# An antibody Fv against an arginine-rich loop of a bacterial RNA-binding protein

One arginine stood out at this site. It projected from a loop of the target, a bacterial RNA-binding protein, between an aspartate and a second arginine, and both chains of the starting antibody Fv closed around it.

Target sequence: MRDVPIDGEMIRLGQFLKLADLIDTGGEAKWRIGAGEVRVNGEVEDRRGRQLFPGDVVSLGDAAARVA

Starting Fv: VH: QVQLQQPGTDLVKPGASVKLSCKASGYIYSDDHMHWVKQRPGQGLEWIGNIYLFYGHTNQNEKFKNKATLTVDKSSSTAYMHLSSLTSEDSAVYYCAIGESLLDYWGQGTTLTVSS VL: DIVMTQSQKFMSTSVGDRVSVTCKASQNVYRQVAWYQQKPGQSPKALIYSASTRLSGVPDRFTGSGSGTDFTLTISDVQSEDLTEYFCEQTKRYPFTFGGGTKLEIK

In silico complex, binder last:
């Protein structure tokens, strides 16, 4: 699992999925999150605008990344 | 733009069940959550849960897990909340609202009265 | 669950005054707080999200501030239509939770 650094103290889930290379496009973020395929700290998260902070772990399928 | 239509009142007996409806009009159908909020007279607001309108999966307040069931009928753009085993504690105004985190658009609420 | 506390249920004020409604979260919610206004017989109306961002059409006299656990809705130059009830809400995580409400009354 990779640590993915962010600018500043917060990033939104949709932006983080693209930053961490868990998805290819911003449009993909919208439908993957909405479909319930994304987990934050082990729990399904269906809000594209969910705020993430250092230490939060995002997973999609077998892939995962930690906000740093 | 978005309008949410709820029946104004419903009167039911203790022990019964009720299915409250919330019909969305407009075009912002697939990319939002429908939330349900309870308000008892003179009391604050309680978030019951929501349903993602396109896929139908739900997030529910554990307090209401055995009380409320949320569904959506996409063909009619109508969300439903089924309340079971009604008691006087369930007498309240029930709002539907649309939004992701901010509850941006609200219905006018259904006043549910549970009385013998 | 994250508890949101509005310690004053009622506050007295006068038209033209400045009043501050407070809301305290039981844990750090960062800036993930919204404020709602509710007039008698009406559904809640969103005023502020992300602690300080006004929705379109909300008058400039409504100002949100705070982060972490302490949040404030300030109304400058109070108008008669502002003498109603206000709720804070945390949106950090499910279940969303509301403060108990603060009703502004004429002094």
């Amino acid at each position: 699992m990779r640590d993915v650094p962010i600018d500043g103290e917060m990033i939104r889930l949709g932006q983080f999925l693209k930053l961490a290379d868990l998805i290819d496009t911003g449009g993909e973020a919208k439908w993957r999150i909405g479909a319930g395929e994304v987990r934050v700290n082990g729990e399904v998260e269906d809000r594209r605008g969910r705020q993430l902070f250092p230490g939060d772990v995002v997973s999609l399928g077998d892939a995962a990344a930690r906000v740093a | 733009q978005v309008q949410l239509q709820q029946p104004g009142t419903d009167l039911v007996k203790p022990g019964a069940s009720v299915k409250l409806s919330c019909k969305a009009s407009g075009y912002i159908y697939s990319d939002d959550h429908m939330h349900w909020v309870k308000q008892r007279p003179g009391q604050g607001l309680e978030w019951i849960g929501n349903i993602y309108l396109f896929y139908g999966h739900t997030n529910q307040n554990e307090k209401f897990k055995n009380k409320a069931t949320l569904t959506v009928d996409k063909s009619s753009s109508t969300a439903y909340m089924h309340l079971s085993s009604l008691t006087s504690e369930d007498s309240a105004v029930y709002y539907c609202a649309i939004g992701e985190s901010l509850l941006d658009y609200w219905g006018q609420g259904t006043t549910l009265t549970v009385s013998s | 669950d994250i508890v949101m506390t509005q310690s004053q249920k009622f506050m007295s004020t006068s038209v033209g005054d400045r009043v501050s409604v407070t809301c305290k979260a039981s844990q750090n919610v960062y800036r993930q707080v919204a404020w709602y206004q509710q007039k008698p017989g009406q559904s809640p109306k969103a005023l502020i999200y992300s602690a300080s961002t006004r929705l379109s059409g909300v008058p400039d006299r409504f100002t949100g501030s705070g982060s972490g656990t302490d949040f404030t809705l300030t109304i400058s130059d109070v108008q008669s239509e502002d003498l109603t009830e206000y709720f804070c809400e945390q949106t950090k995580r499910y279940p969303f939770t509301f403060g108990g409400g603060t009703k502004l009354e004429i002094k």

Numbering runs sequentially along each chain rather than following an antibody scheme. Every structure and every shift in binding described here came from computation, and none was checked by experiment.

The arginine was target R47. Heavy-chain E100 and S101 met it from CDR-H3, as did light-chain T91, K92, Y94 and F96 from CDR-L3. Its neighbour, target D46, took hydrogen bonds from heavy-chain H33 and N59 and light-chain Y94. On the flanks, the heavy chain covered a target helix bearing K30, G34 and A35, while CDR-L1 lay against target Q51 and F53. Each step was compared with the parent sequence, meaning the best design up to that point.

## CDR-H3 and the aspartate–arginine pair

The first step, heavy-chain E100I, was predicted to weaken binding greatly. The glutamate had lain against target R47 and hydrogen-bonded to the backbone of R48 and G49. The variant could not be placed reliably on the target, so its contacts were unknown, but an isoleucine side chain has nothing with which to accept those bonds.

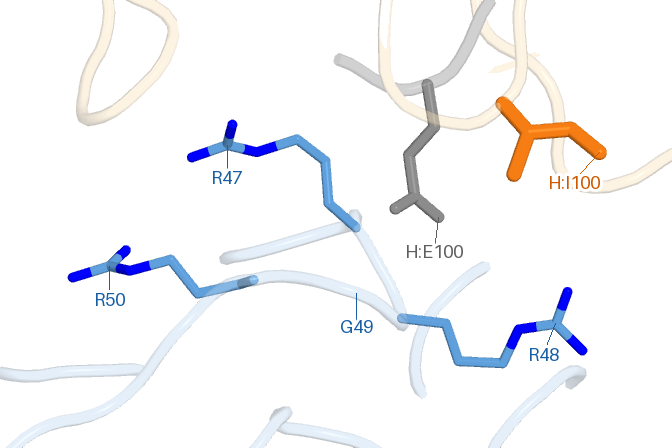
Heavy-chain E100I laid onto the parent's pose near target R47, R48, G49 and R50, with the old side chain gray, the new one orange and target residues blue. Dashes in these pictures mark polar contacts in a single prediction; the text follows the consensus of the predictions, so the two can differ.

Heavy-chain S101T together with light-chain Q32R brought a large predicted loss. The serine had hydrogen-bonded to target R47 and the glutamine had rested on target Q51, whereas the variant had no dependable pose. Threonine's extra methyl might have crowded R47, or the new arginine might have been repelled by the basic loop. The pairing left the two possibilities unresolved.

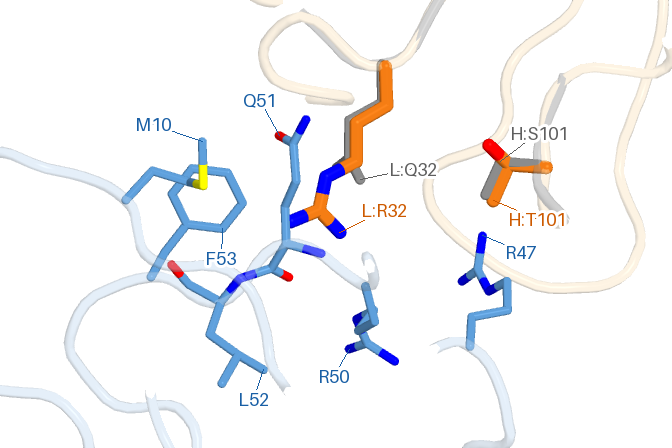
Light-chain Q32R and heavy-chain S101T laid onto the parent's pose, with target R47, R50, Q51 and F53 among the residues drawn.

With heavy-chain E100L, predicted affinity decreased, though less than with isoleucine. Again no trustworthy pose emerged. The two aliphatic residues differ in branching but both lack the carboxylate, which suggested that the bonds to the target R48 and G49 backbone mattered more than simply covering R47.

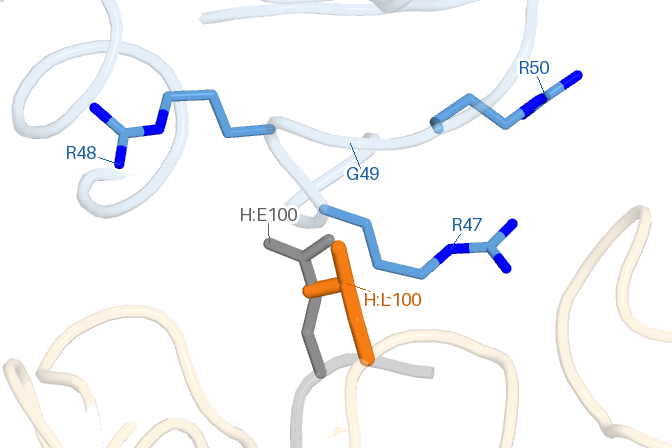
Heavy-chain E100L beside target R47, R48, G49 and R50.

Heavy-chain H33F was predicted to be strongly deleterious. The CDR-H1 histidine had both touched target D46 and hydrogen-bonded to it. The variant's placement was uncertain, but phenylalanine keeps a ring while giving up the polar nitrogens, probably leaving the aspartate short of a partner.

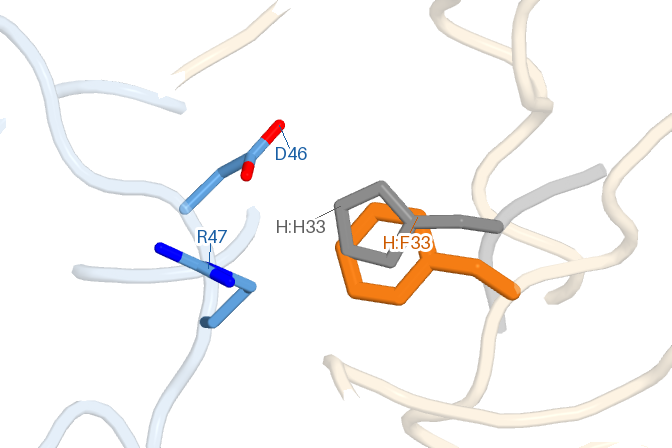
Heavy-chain H33F beside target D46 and R47.

The modelled interaction also became much weaker with heavy-chain S101D. An aspartate might seem a natural partner for target R47, yet the serine's hydrogen bond gave way to a complex that could not be modelled with confidence. Perhaps the site needed a small hydroxyl, or a second acid sat poorly next to heavy-chain E100.

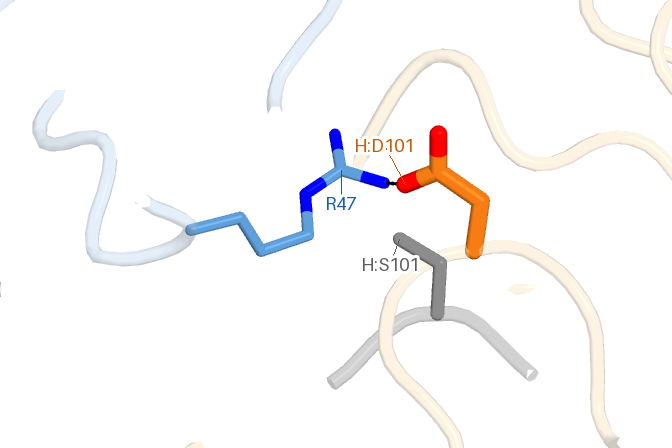
Heavy-chain S101D beside target R47.

## The periphery of the paratope

Heavy-chain D31W with light-chain S50G was predicted to be neutral. The tryptophan still lay against target K30 but could not make the aspartate's salt bridge. The CDR-L2 serine had only grazed target Q51, and glycine made no lasting contact. Unless the two effects cancelled, neither the bridge nor the serine contributed much. The parent sequence was kept.

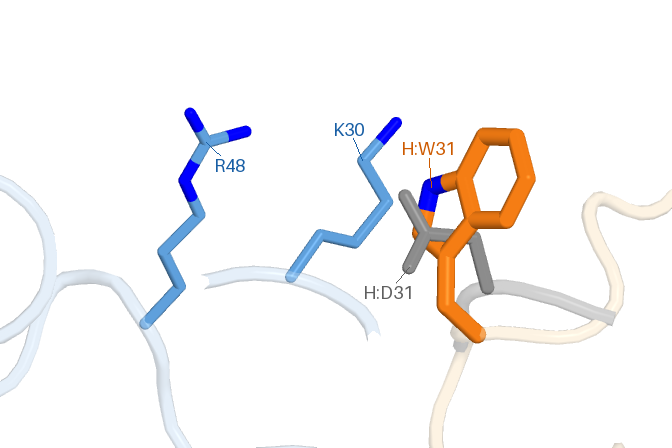
Heavy-chain D31W with target K30 and R48.

Heavy-chain L103M left predicted affinity about the same. Neither side chain at this CDR-H3 position made steady contact with the target, so exchanging one hydrophobic residue for another had little to act on. It was not carried forward.

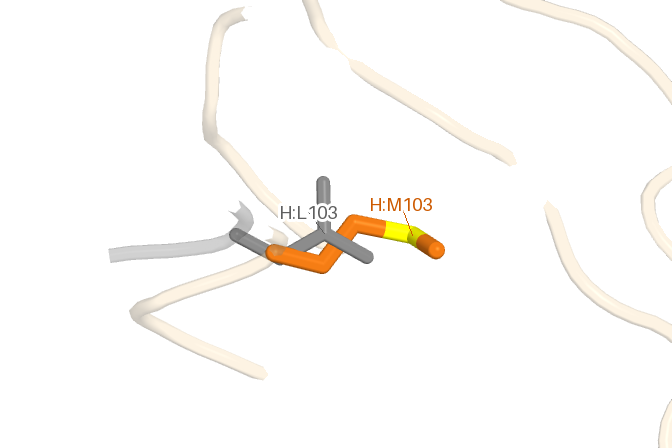
Heavy-chain L103M, with no target residue near enough to be drawn.

## CDR-L3, CDR-H2 and the target's acidic residues

The paired light-chain substitutions K92R and R93K produced a large predicted gain. Light-chain K92 had offered only a backbone hydrogen bond to target R47. Arginine kept that bond, added another backbone hydrogen bond with target R50, and formed a salt bridge with target D56, despite coming close to the positive charge of R50. At position 93, the arginine had hardly reached R47, whereas lysine paired with target E43.

Elsewhere, heavy-chain E100 gained contact with target G49 and light-chain Q32 with target F53, while the bridge from heavy-chain D31 to target K30 disappeared. Net charge was unchanged, so the benefit probably lay in where the charges were placed, although this step could not divide the credit. The variant became the parent sequence.

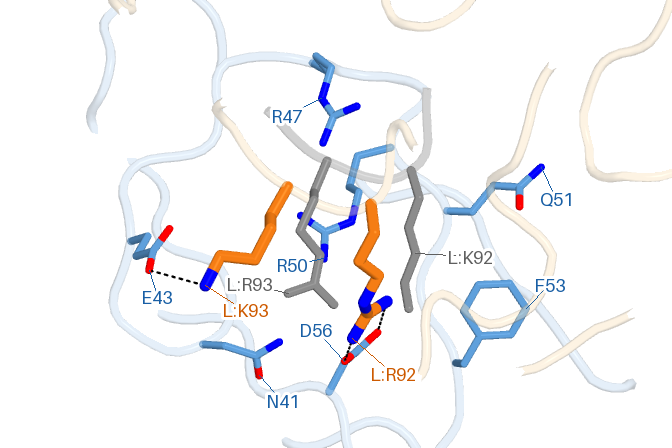
Light-chain K92R and R93K, with target E43, R47, R50 and D56 among the residues drawn.

Heavy-chain H57R was predicted to strengthen binding. In the parent, this CDR-H2 histidine only brushed target G34 and G36. The longer arginine lay across G36, where the absence of a side chain allows close approach, and reached target D46 to form a salt bridge. Giving that aspartate a fully charged partner plausibly explained the gain, and the substitution joined the parent sequence.

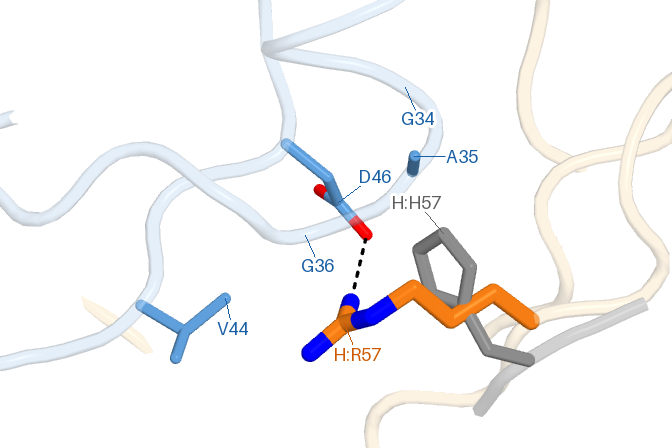
Heavy-chain H57R with target G34, A35, G36, V44 and D46.

Light-chain R92K, which restored the original lysine, gave a predicted loss. The backbone bond to target R47 survived, but the bond to R50 and the bridge to D56 did not. The contacts of heavy-chain E100 with target G49 and light-chain Q32 with target F53 went too, as did a hydrogen bond from heavy-chain S30 to target K30. This single change showed that the arginine mattered in its own right, probably through the reach and breadth of its guanidinium group. It stayed in the parent.

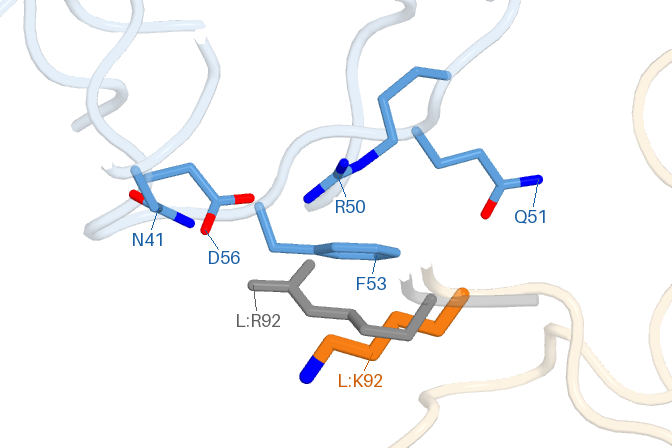
Light-chain R92K with target N41, R50, Q51, F53 and D56.

Light-chain T91D made no appreciable difference to predicted binding. Both residues hydrogen-bonded to target R47 through their backbone, an interaction largely indifferent to the side chain, and the aspartate formed no salt bridge. Threonine was retained.

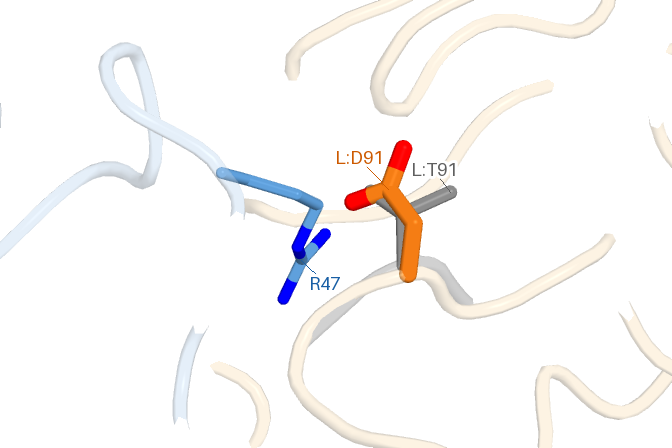
Light-chain T91D beside target R47.

## The aromatic contacts and the residues around the target loop

Predicted affinity fell sharply when heavy-chain Y55L was combined with light-chain Y30L. The heavy-chain tyrosine had covered target G34, and leucine touched W31 and A35 as well, while neighbouring heavy-chain F54 gained contact with target K30 and W31. The light-chain leucine still met target F53, although light-chain Q32 lost target Q51. The contacts did not readily explain so large a loss. Flat rings may have fitted these surfaces better, but neither substitution was tested alone.

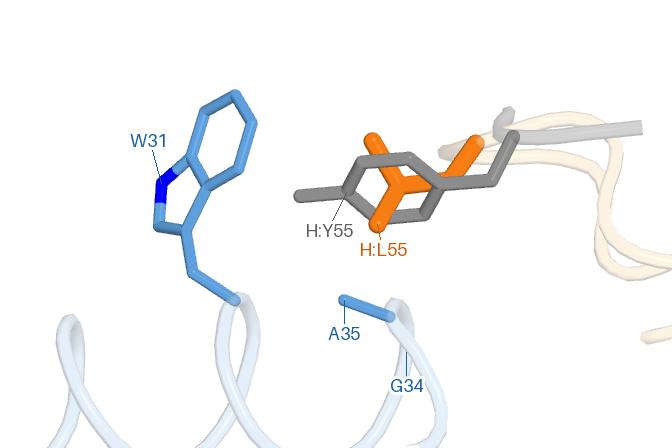
Heavy-chain Y55L against target W31, G34 and A35.

Heavy-chain H33Y with light-chain R92K was predicted to be highly deleterious. The tyrosine still touched target D46, but its hydrogen bond went to that residue's backbone. The lysine again gave up target R50 and D56, with the same losses elsewhere as before, although heavy-chain D31 regained its bridge to target K30. Since R92K alone had cost less, tyrosine probably added a penalty. As with phenylalanine, a larger ring seemed a poor substitute for histidine's fit against the aspartate.

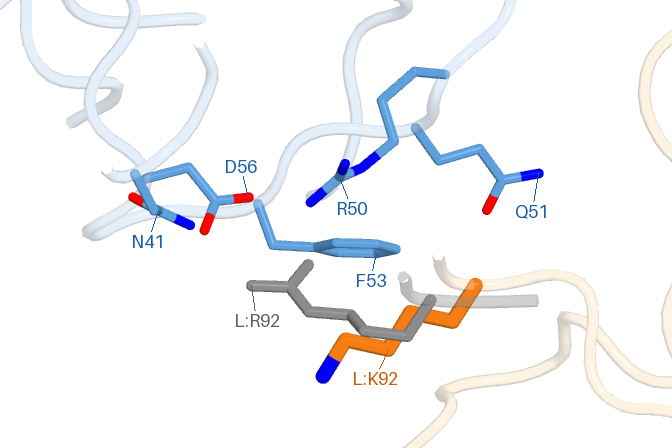
Light-chain R92K from this pair, with target N41, R50, Q51, F53 and D56.

The predicted effect of light-chain Y30W was neutral. Tryptophan kept the tyrosine's contact with target F53 and extended to P54, while heavy-chain S30 lost its bond to target K30. Either aromatic residue apparently served at this edge, and the parent kept tyrosine.

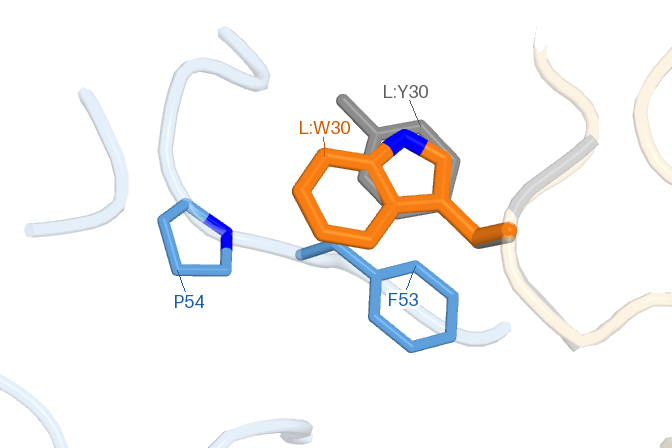
Light-chain Y30W against target F53 and P54.

Light-chain R92K and F96Y together made the modelled interaction far weaker. The lysine shed the links to target R50 and D56, and the added contacts with G49 and F53 vanished. Phenylalanine had lain against target R47. Tyrosine hydrogen-bonded to it instead, and heavy-chain S101 lost its own bond to that arginine. The loss exceeded that of R92K alone, suggesting that the new hydroxyl disturbed an already well-fitted pocket.

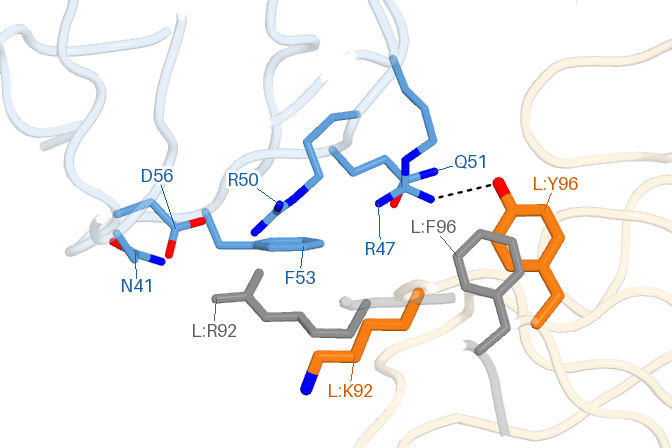
Light-chain R92K and F96Y, with target R47, R50 and D56 among the residues drawn.

A large predicted loss also followed heavy-chain S101E with light-chain R92K. The glutamate abandoned target R47 for a salt bridge with target R12 and a hydrogen bond to Q51. The lysine again lacked the R50 and D56 links, and heavy-chain E100 lost contact with target G49. This too was worse than R92K alone, so the new partners apparently did not repay the loss of the serine's bond to R47.

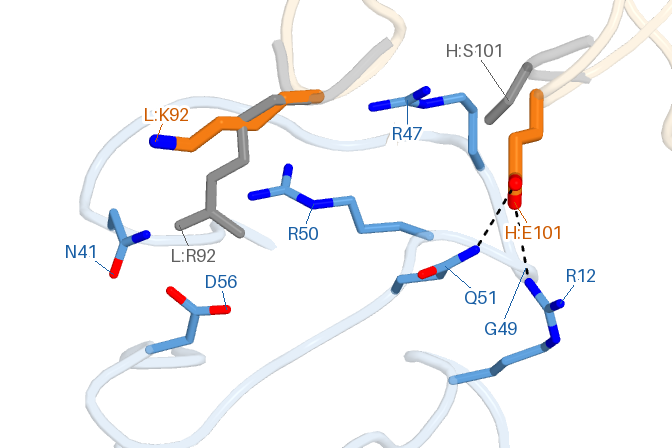
Light-chain R92K and heavy-chain S101E, with target R12, R47, Q51 and D56 among the residues drawn.

## The complex as a whole

The best design carried heavy-chain H57R and light-chain K92R and R93K. It was predicted to bind far more strongly than the starting Fv, and its interface was modelled with confidence.

Final Fv: VH: QVQLQQPGTDLVKPGASVKLSCKASGYIYSDDHMHWVKQRPGQGLEWIGNIYLFYGRTNQNEKFKNKATLTVDKSSSTAYMHLSSLTSEDSAVYYCAIGESLLDYWGQGTTLTVSS VL: DIVMTQSQKFMSTSVGDRVSVTCKASQNVYRQVAWYQQKPGQSPKALIYSASTRLSGVPDRFTGSGSGTDFTLTISDVQSEDLTEYFCEQTRKYPFTFGGGTKLEIK

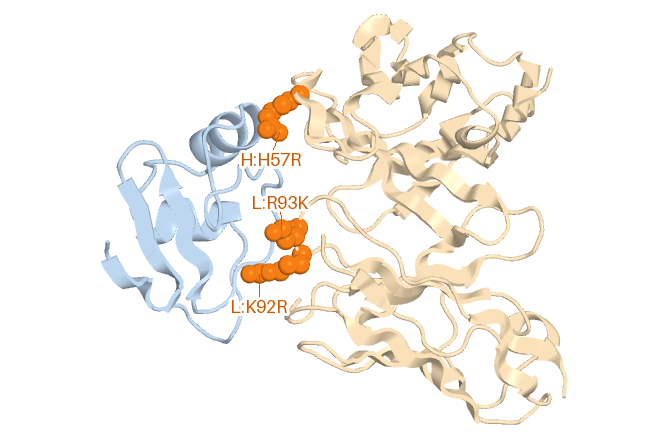
The final complex, with the target pale blue, the Fv pale orange and the side chains that differ from the start as orange spheres.

The predictions favored preserving the polar fit around target D46 and R47. That meant glutamate at heavy-chain 100 for the loop backbone, histidine at heavy-chain 33 for D46, and a small serine at heavy-chain 101 for R47, probably with phenylalanine at light-chain 96 alongside. The predicted gains came with basic side chains that reached the target's acids: arginine at heavy-chain 57 for D46, arginine at light-chain 92 for D56 and, though never tested alone, lysine at light-chain 93 for E43.

They disfavored aliphatic residues at heavy-chain 100, larger rings at heavy-chain 33, acids at heavy-chain 101, lysine at light-chain 92, and replacing both heavy-chain Y55 and light-chain Y30 with leucine. Adding negative charge near the target's arginines, or simply making more contacts, was not enough to raise predicted affinity.